The starting design was a 124-residue nanobody (VHH) modelled against a dinitrogenase iron-molybdenum cofactor biosynthesis domain-containing protein from Campylobacterota. It sat across a strand of the target and a neighbouring helix, touching the surface with all three complementarity-determining regions (CDRs). All structures and binding changes described here were predicted by computation, and none was measured. Residues were numbered sequentially along each chain, without an antibody numbering scheme.

Target sequence: MIIVFPTTKDEGLGAKRGAHFGKANYYTVITVEDSVVKDVAIHKNPGHVTGACSDAVNNIQSLGADVLIVGGIGGEPLKKFLAIGIDVYFDDKNEILEDSLRAFLAGNVAKINPNHTCSHK

Starting design: EVQLVESGGGVVQPGGSLRLSCAASGFTIGIVAMYWYRQAAGIERELIASISFSGNTDYVDSVKGRFTISRDNSENTMYLQMNSLRAEDTGLYYCAATNRVFPVPNDESDMDYWGQGTLVTVSS

The two are predicted to dock like this:
Amino acid sequence: MIIVFPTTKDEGLGAKRGAHFGKANYYTVITVEDSVVKDVAIHKNPGHVTGACSDAVNNIQSLGADVLIVGGIGGEPLKKFLAIGIDVYFDDKNEILEDSLRAFLAGNVAKINPNHTCSHK
Amino acid sequence: EVQLVESGGGVVQPGGSLRLSCAASGFTIGIVAMYWYRQAAGIERELIASISFSGNTDYVDSVKGRFTISRDNSENTMYLQMNSLRAEDTGLYYCAATNRVFPVPNDESDMDYWGQGTLVTVSS
Repeated sequence: MIIVFPTTKDEGLGAKRGAHFGKANYYTVITVEDSVVKDVAIHKNPGHVTGACSDAVNNIQSLGADVLIVGGIGGEPLKKFLAIGIDVYFDDKNEILEDSLRAFLAGNVAKINPNHTCSHK
Repeated sequence: EVQLVESGGGVVQPGGSLRLSCAASGFTIGIVAMYWYRQAAGIERELIASISFSGNTDYVDSVKGRFTISRDNSENTMYLQMNSLRAEDTGLYYCAATNRVFPVPNDESDMDYWGQGTLVTVSS
């Protein structure tokens, strides 16, 4: 399973999640099998050149993501991720990646579903 | 092949200092949580210090303030700086590691990798 986090710094599992999935300075890519970390890779976000939403979705897809874990996402990018088979999870409780990854593997991070969205934006 | 190799043990007088090293090969230490264990004669092996995946450190009370765990990703090596050594610190020191992030490790049976140990003797 390949899990992608938008992050503010190049600090591996010690990094903090960025506020916006498309504007984060980095994507931290974690390969996990049976709750075991197999690899941690950090990629600079190439930034927002044109079609910012589409570019960010394509960039994350190109990392091989199965899962995206974010602190916030809009409805249009969410629909695009789901259409290409990337599951999106919301974590506003665990700022550090190690804690967020542990919470996700424990089943304590909610999957975002367009049909069952909360009152959040 | 994954290996952990401890070094830096030796004989030291009370109040002295030693720096232990745990060199890793076959994996990058950035993807593991790492631990120092100690075993005195006739006693079960005990956890004394840890460094998490994110670099958070923790210590048992008996070494807190005297020992410092650290790691250097560029040398793929974990360290234990031991200051103000006491006779009670005499024992075999092991490094251990796990790349399992969940569940949180409870005890030494949850470690995936072990070193061979390095002997520290604190004597007059």

In CDR1, Ile31 rested against target Val37 and Val40. In CDR2, Ser52, Phe53 and Ser54 hydrogen bonded to Glu98 on the target helix through their side chains or backbone, and the Phe53 ring also met target Leu13. CDR3 ran alongside target residues 34 to 37, held by hydrogen bonds from Asn99, Arg100 and Val101. Binder Val101, Phe102 and Val104 together covered Leu101, Arg102, Leu105 and Ala106 of the target helix. Each design was made from, and compared with, the best one so far, termed the working design.

Design 1 carried Ser54Gly + Asn99Met, and the predicted effect on affinity was strongly detrimental. Binder Ser54 had hydrogen bonded to target Glu98, and the Asn99 side chain to the backbone of target Val37. Neither glycine nor methionine offers an equivalent side-chain donor, which may explain the loss, although the complex could not be modelled reliably.

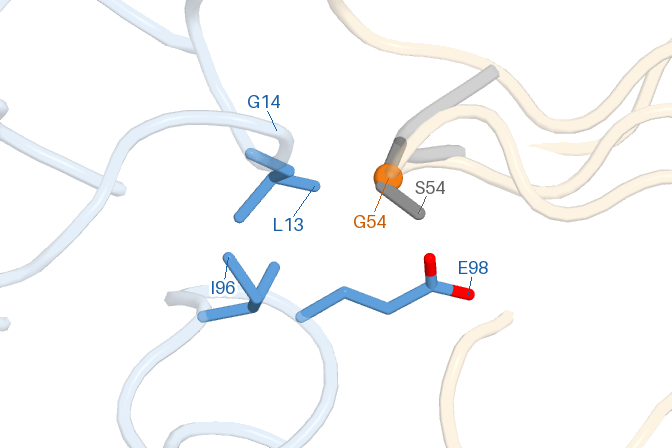
Ser54Gly near target Leu13, Gly14, Ile96 and Glu98, with the old side chain in gray, the new residue in orange and target residues in blue. These views use one predicted model apiece and draw its polar contacts as dashes; the text goes by what most predictions agree on, which may be fewer bonds.

Given Ser52Asp + Phe53Leu in design 2, the model expected greatly diminished binding and found no dependable placement for the nanobody. Both original residues had engaged target Glu98. Aspartate would put a negative charge beside that carboxylate in place of a hydrogen bond donor, while leucine would offer less surface to target Leu13. Either could have been responsible.

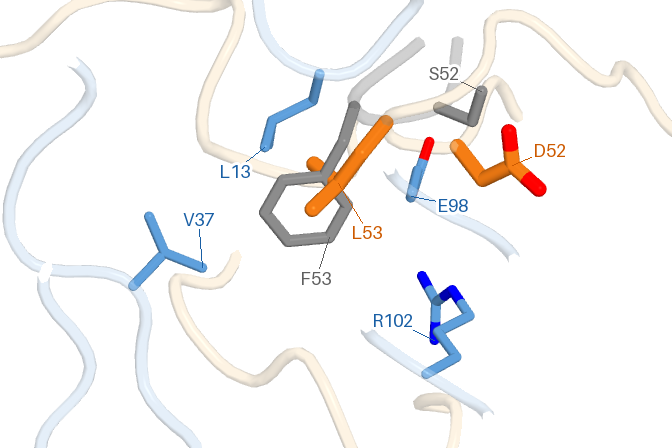
Ser52Asp + Phe53Leu with target Leu13, Val37, Glu98 and Arg102.

In silico, Ser52Phe + Asn99Glu (design 3) lowered affinity sharply. The pair removed the hydroxyl that had bonded to target Glu98 and the amide that had bonded to the backbone of target Val37. The new contacts were uncertain, but a bulky ring and a carboxylate were plausibly poor substitutes for these small, neutral polar groups.

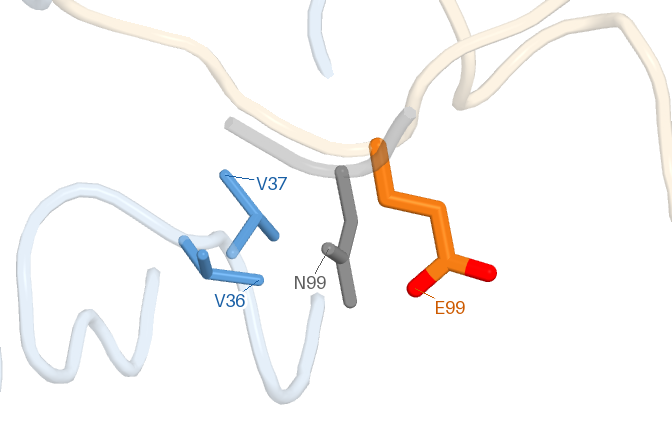
Asn99Glu beside target Val36 and Val37.

Predicted binding with Phe53Tyr + Asn99Tyr (design 4) worsened greatly, leaving the arrangement of the complex in doubt. Binder Phe53 had lain against target Leu13 and Glu98, where an added hydroxyl might have lacked room or a partner. Tyrosine at binder position 99 also removed the amide that reached target Val37, and this design did not separate the two effects.

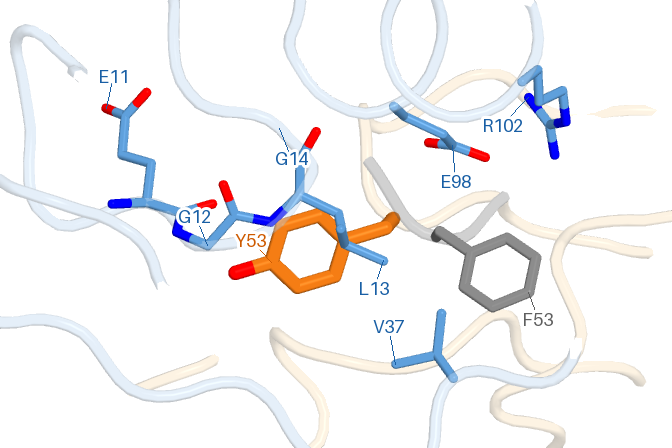
Phe53Tyr with target residues including Leu13, Val37, Glu98 and Arg102.

Computed binding after Asn99Val + Val101Thr (design 5) was far weaker. Binder Val101 had nestled among target Val37, Leu101 and Arg102. Threonine is similar in shape but would bring a hydroxyl into this largely nonpolar site, and valine at position 99 could not keep the asparagine's side-chain hydrogen bond. No trustworthy structure was obtained to test either explanation.

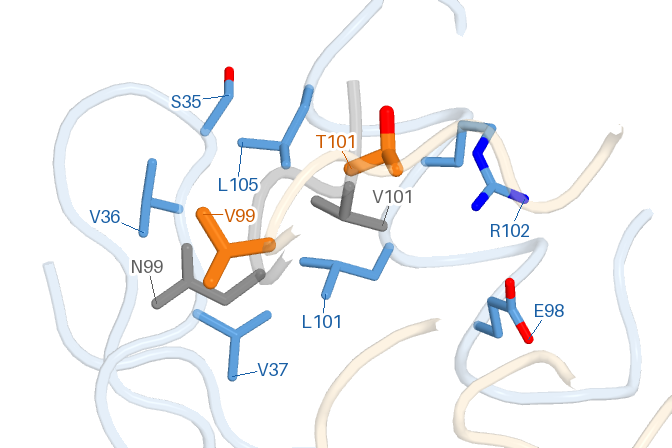
Asn99Val + Val101Thr superimposed on the earlier design's pose, with target Ser35, Val36, Val37, Leu101 and Arg102.

Swapped into the working design, Arg100Ser (design 6) severely impaired predicted binding, and the nanobody no longer had a well-defined position. Binder Arg100 had lain along target Val36 and hydrogen bonded to the backbone of target Asp34. Serine was probably too short to do either. As the only substitution, it showed that the starting design was sensitive to this side chain.

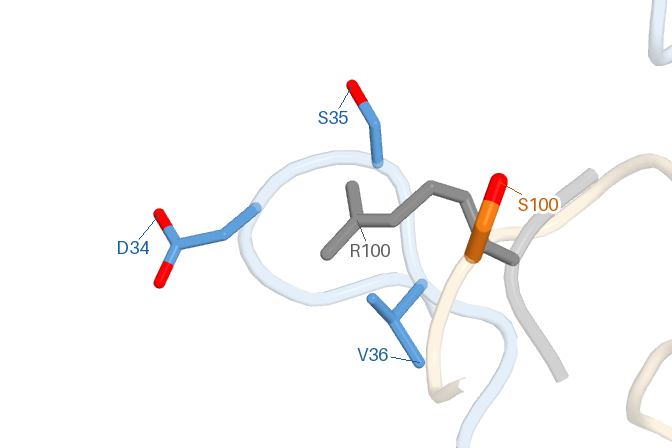
Arg100Ser beside target Asp34, Ser35 and Val36.

Design 7 carried Asn56Arg, and the predicted effect on affinity was strongly beneficial. Asn56 in CDR2 had made no lasting contact with the target, whereas the longer, positively charged arginine formed a salt bridge with target Asp99. This extension of the interface to the acidic neighbour of Glu98 was the likely source of the gain. Elsewhere, binder Phe102 came against target Arg102, and the Phe53 backbone lost its hydrogen bond to target Glu98. This became the working design.

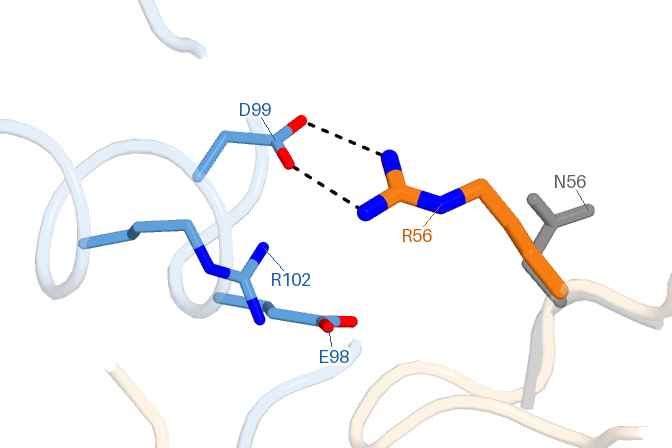
Asn56Arg with target Glu98, Asp99 and Arg102.

Given Asn99Tyr + Val104Asn in design 8, the model expected improved binding. Binder Tyr99 kept the backbone-to-backbone hydrogen bond with target Val37, gave up the asparagine's side-chain bond, and leaned on Val37 instead of Val36. Binder Val104 had touched target Arg102, but Asn104 made no persistent contact. An aromatic ring against the nonpolar strand may have helped, although neither substitution was tested alone. Asn99Tyr had also been part of design 4, suggesting that the loss there arose from Phe53Tyr or from the different background. Both substitutions were carried forward.

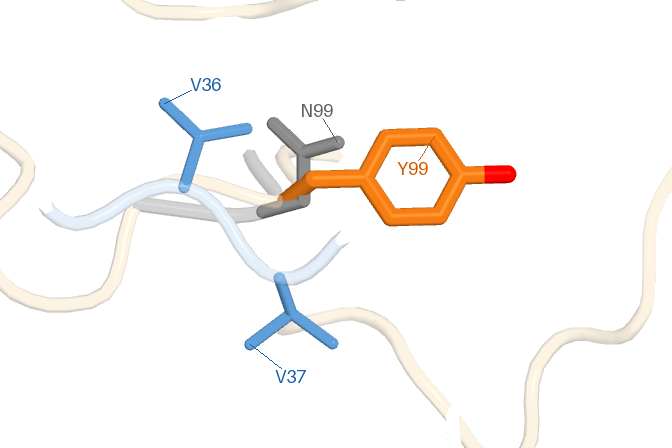
Asn99Tyr beside target Val36 and Val37.

In silico, Gly30Ser + Ala33Ile (design 9) raised affinity. Neither CDR1 position had been in steady contact with the target; afterwards Ser30 still was not, and Ile33 only grazed target Arg102. The hydrogen bond from the binder's Phe53 backbone to target Glu98 returned, however. Direct contacts explained little, and the substitutions may instead have steadied the binding loops. Both were retained in the working design.

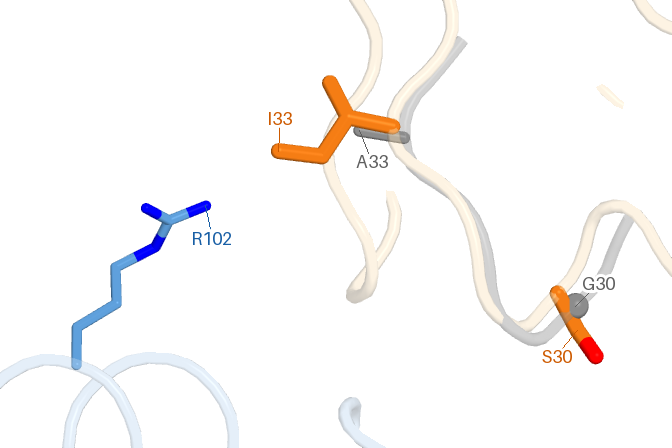
Gly30Ser + Ala33Ile with target Arg102.

Predicted binding with Tyr99Leu + Val101Phe (design 10) worsened greatly, and no reliable complex emerged. In the working design, binder Val101 fitted against target Ser35, Arg102 and Leu105, with its backbone hydrogen bonded to Ser35 and Arg102. A phenyl ring may have been too large to let those bonds form. The tyrosine ring was removed from target Val37 at the same time and could also have mattered.

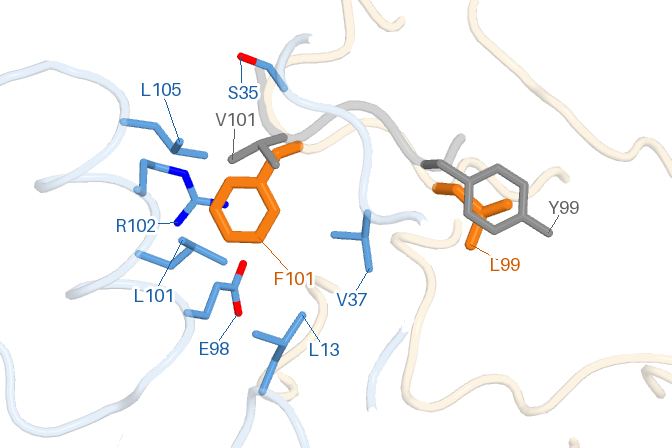
Tyr99Leu + Val101Phe with target Ser35, Val37, Leu101, Arg102 and Leu105.

Computed binding after Phe53Ile + Val101Tyr (design 11) was far weaker. Binder Phe53 had by now spanned target Leu13, Val37 and Glu98, a surface that branched isoleucine might cover poorly. Tyrosine again placed a large ring at binder position 101, between the target's strand and helix. With the geometry unresolved, both lost packing and crowding remained possible causes.

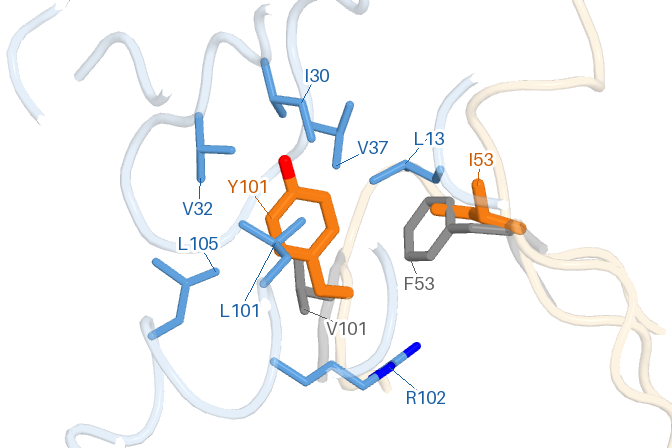
Phe53Ile + Val101Tyr superimposed on the earlier design's pose, with target Leu13, Val32, Val37, Leu101, Arg102 and Leu105.

Swapped into the working design, Ser54Ala + Val101Leu (design 12) left predicted binding about the same. Binder Ala54 lost the side-chain hydrogen bond to target Glu98 but kept the backbone bond and close contact. The new leucine preserved the backbone bonds of position 101 and touched target Val32, Ser35, Val37 and Leu101, shifting away from target Leu105, while binder Tyr99 stopped leaning on Val37. Either both substitutions were tolerated or their effects offset each other. Neither was carried forward.

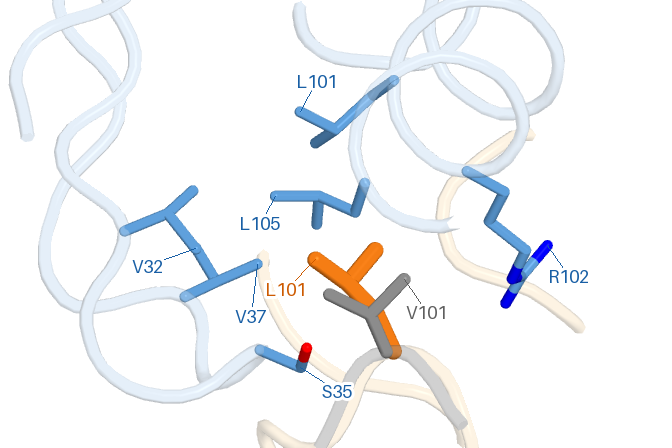
Val101Leu among target Val32, Ser35, Val37, Leu101, Arg102 and Leu105.

Design 13 carried Phe53Asn + Ser54His, and the predicted effect on affinity was strongly detrimental. Asparagine removed the nonpolar ring that had covered target Leu13 and Val37, and histidine added bulk where serine had fitted closely against target Glu98. The pair probably disrupted the hold of CDR2, though the model could not settle on new contacts.

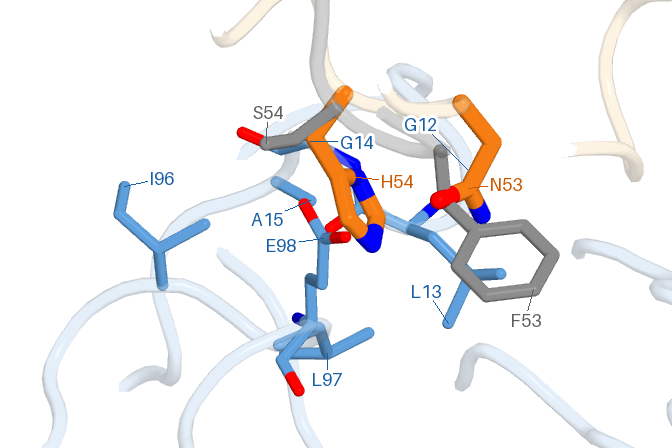
Phe53Asn + Ser54His superimposed on the earlier design's pose, with target Leu13, Gly14, Ile96 and Glu98.

Given Ile33Tyr in design 14, the model expected diminished binding. Binder Ile33 had brushed target Arg102, and the tyrosine made similarly marginal contact with target Glu98. The hydrogen bond from the Phe53 backbone to Glu98, regained in design 9, was lost again. This suggested that position 33 acted indirectly, with the larger ring disturbing the seating of CDR2.

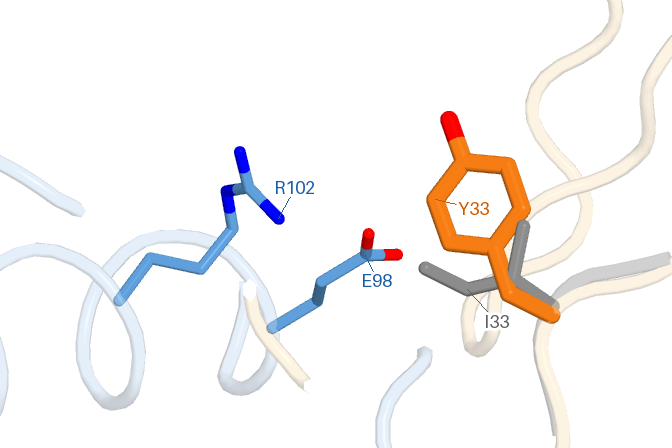
Ile33Tyr with target Glu98 and Arg102.

In silico, Val101Glu (design 15) lowered affinity sharply, and the binding mode became uncertain. The valine had contacted target Ser35, Arg102 and Leu105. Although that arginine might seem a natural partner for glutamate, the site was also lined by target valines and leucines, and burying a charge there probably cost more than any salt bridge could repay.

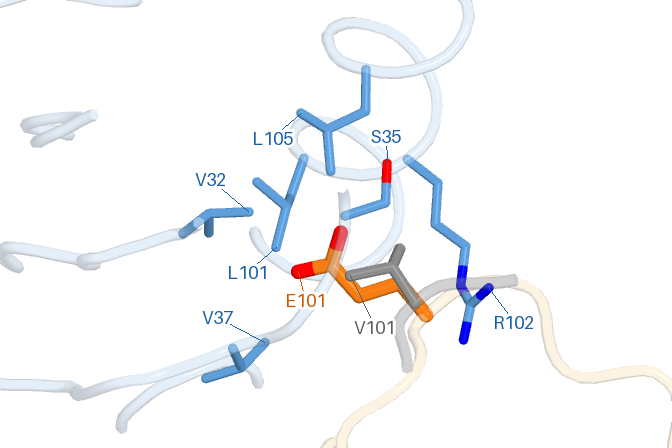
Val101Glu superimposed on the earlier design's pose, with target Val32, Ser35, Val37, Leu101, Arg102 and Leu105.

Predicted binding with Phe53His + Phe102Tyr (design 16) worsened greatly. Both substitutions kept a ring but made it more polar, one where Phe53 had met target Leu13, Val37 and Glu98, the other where Phe102 had met target Ser35, Arg102 and Leu105. No credible interface was produced, so aromatic character alone appeared insufficient at one or both positions.

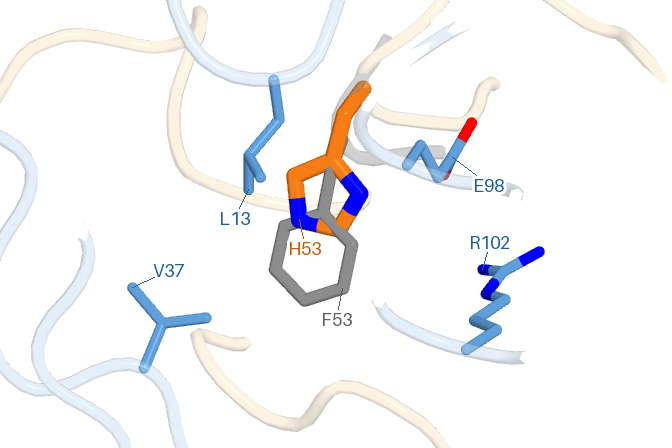
Phe53His with target Leu13, Val37, Glu98 and Arg102.

Computed binding after Ile31Pro + Arg56Met (design 17) was far weaker. Binder Ile31 had rested on target Val40, whereas proline only skimmed target Leu13, Val37 and Val40. Uncharged Met56 lost the salt bridge and made only glancing contact with target Glu98 and Asp99. Binder Phe53 also came away from target Val37. A penalty for losing the salt bridge would agree with design 7, but the proline may have contributed as well.

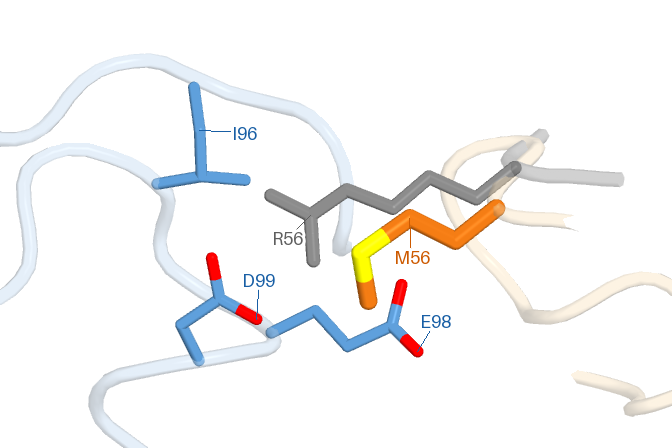
Arg56Met with target Ile96, Glu98 and Asp99.

The best design overall was design 9, which differed from the start by Gly30Ser + Ala33Ile + Asn56Arg + Asn99Tyr + Val104Asn. It was predicted to bind far better than the starting design, and its interface was modelled with confidence.

Final design: EVQLVESGGGVVQPGGSLRLSCAASGFTISIVIMYWYRQAAGIERELIASISFSGRTDYVDSVKGRFTISRDNSENTMYLQMNSLRAEDTGLYYCAATYRVFPNPNDESDMDYWGQGTLVTVSS

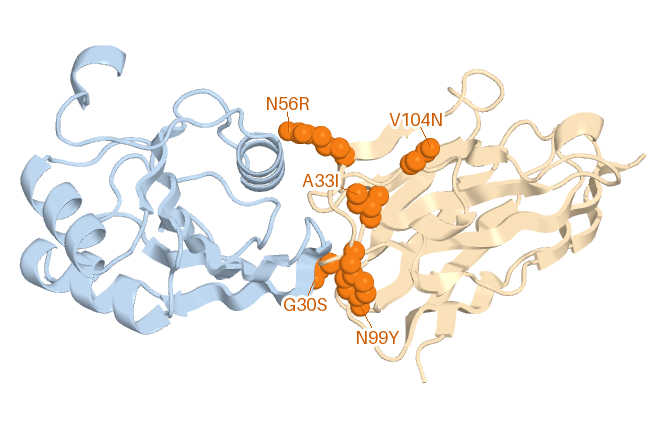
The whole final complex, with the target in pale blue, the binder in pale orange and the side chains that differ from the start as orange spheres.

Taken together, the predictions favored a binder that matched the acidic end of the target helix with polar groups and covered the adjacent nonpolar surface with hydrophobic ones. In CDR2, this meant arginine at position 56 to pair with target Asp99, the only gain traced to a single substitution. It also meant serine at 52 and a small residue at 54 around target Glu98, with phenylalanine at 53 over target Leu13 and Val37. In CDR3, the favored arrangement had backbone hydrogen bonds to target Ser35 and Val37, with tyrosine at 99, a moderately sized aliphatic residue at 101 (valine, or possibly leucine) and phenylalanine at 102 against the helix. Binder Arg100 mattered in the starting design, although it was not among the final contacts. In CDR1, isoleucine at 31 covered target Val40, and isoleucine was preferred to tyrosine at 33.

The predictions disfavored a negative charge at binder position 101 and shortening Arg100 to serine. On the weaker evidence of paired substitutions, they also argued against replacing Phe53, removing the charge at 56, placing an acidic or bulky residue at 52, or introducing an aromatic ring at 101.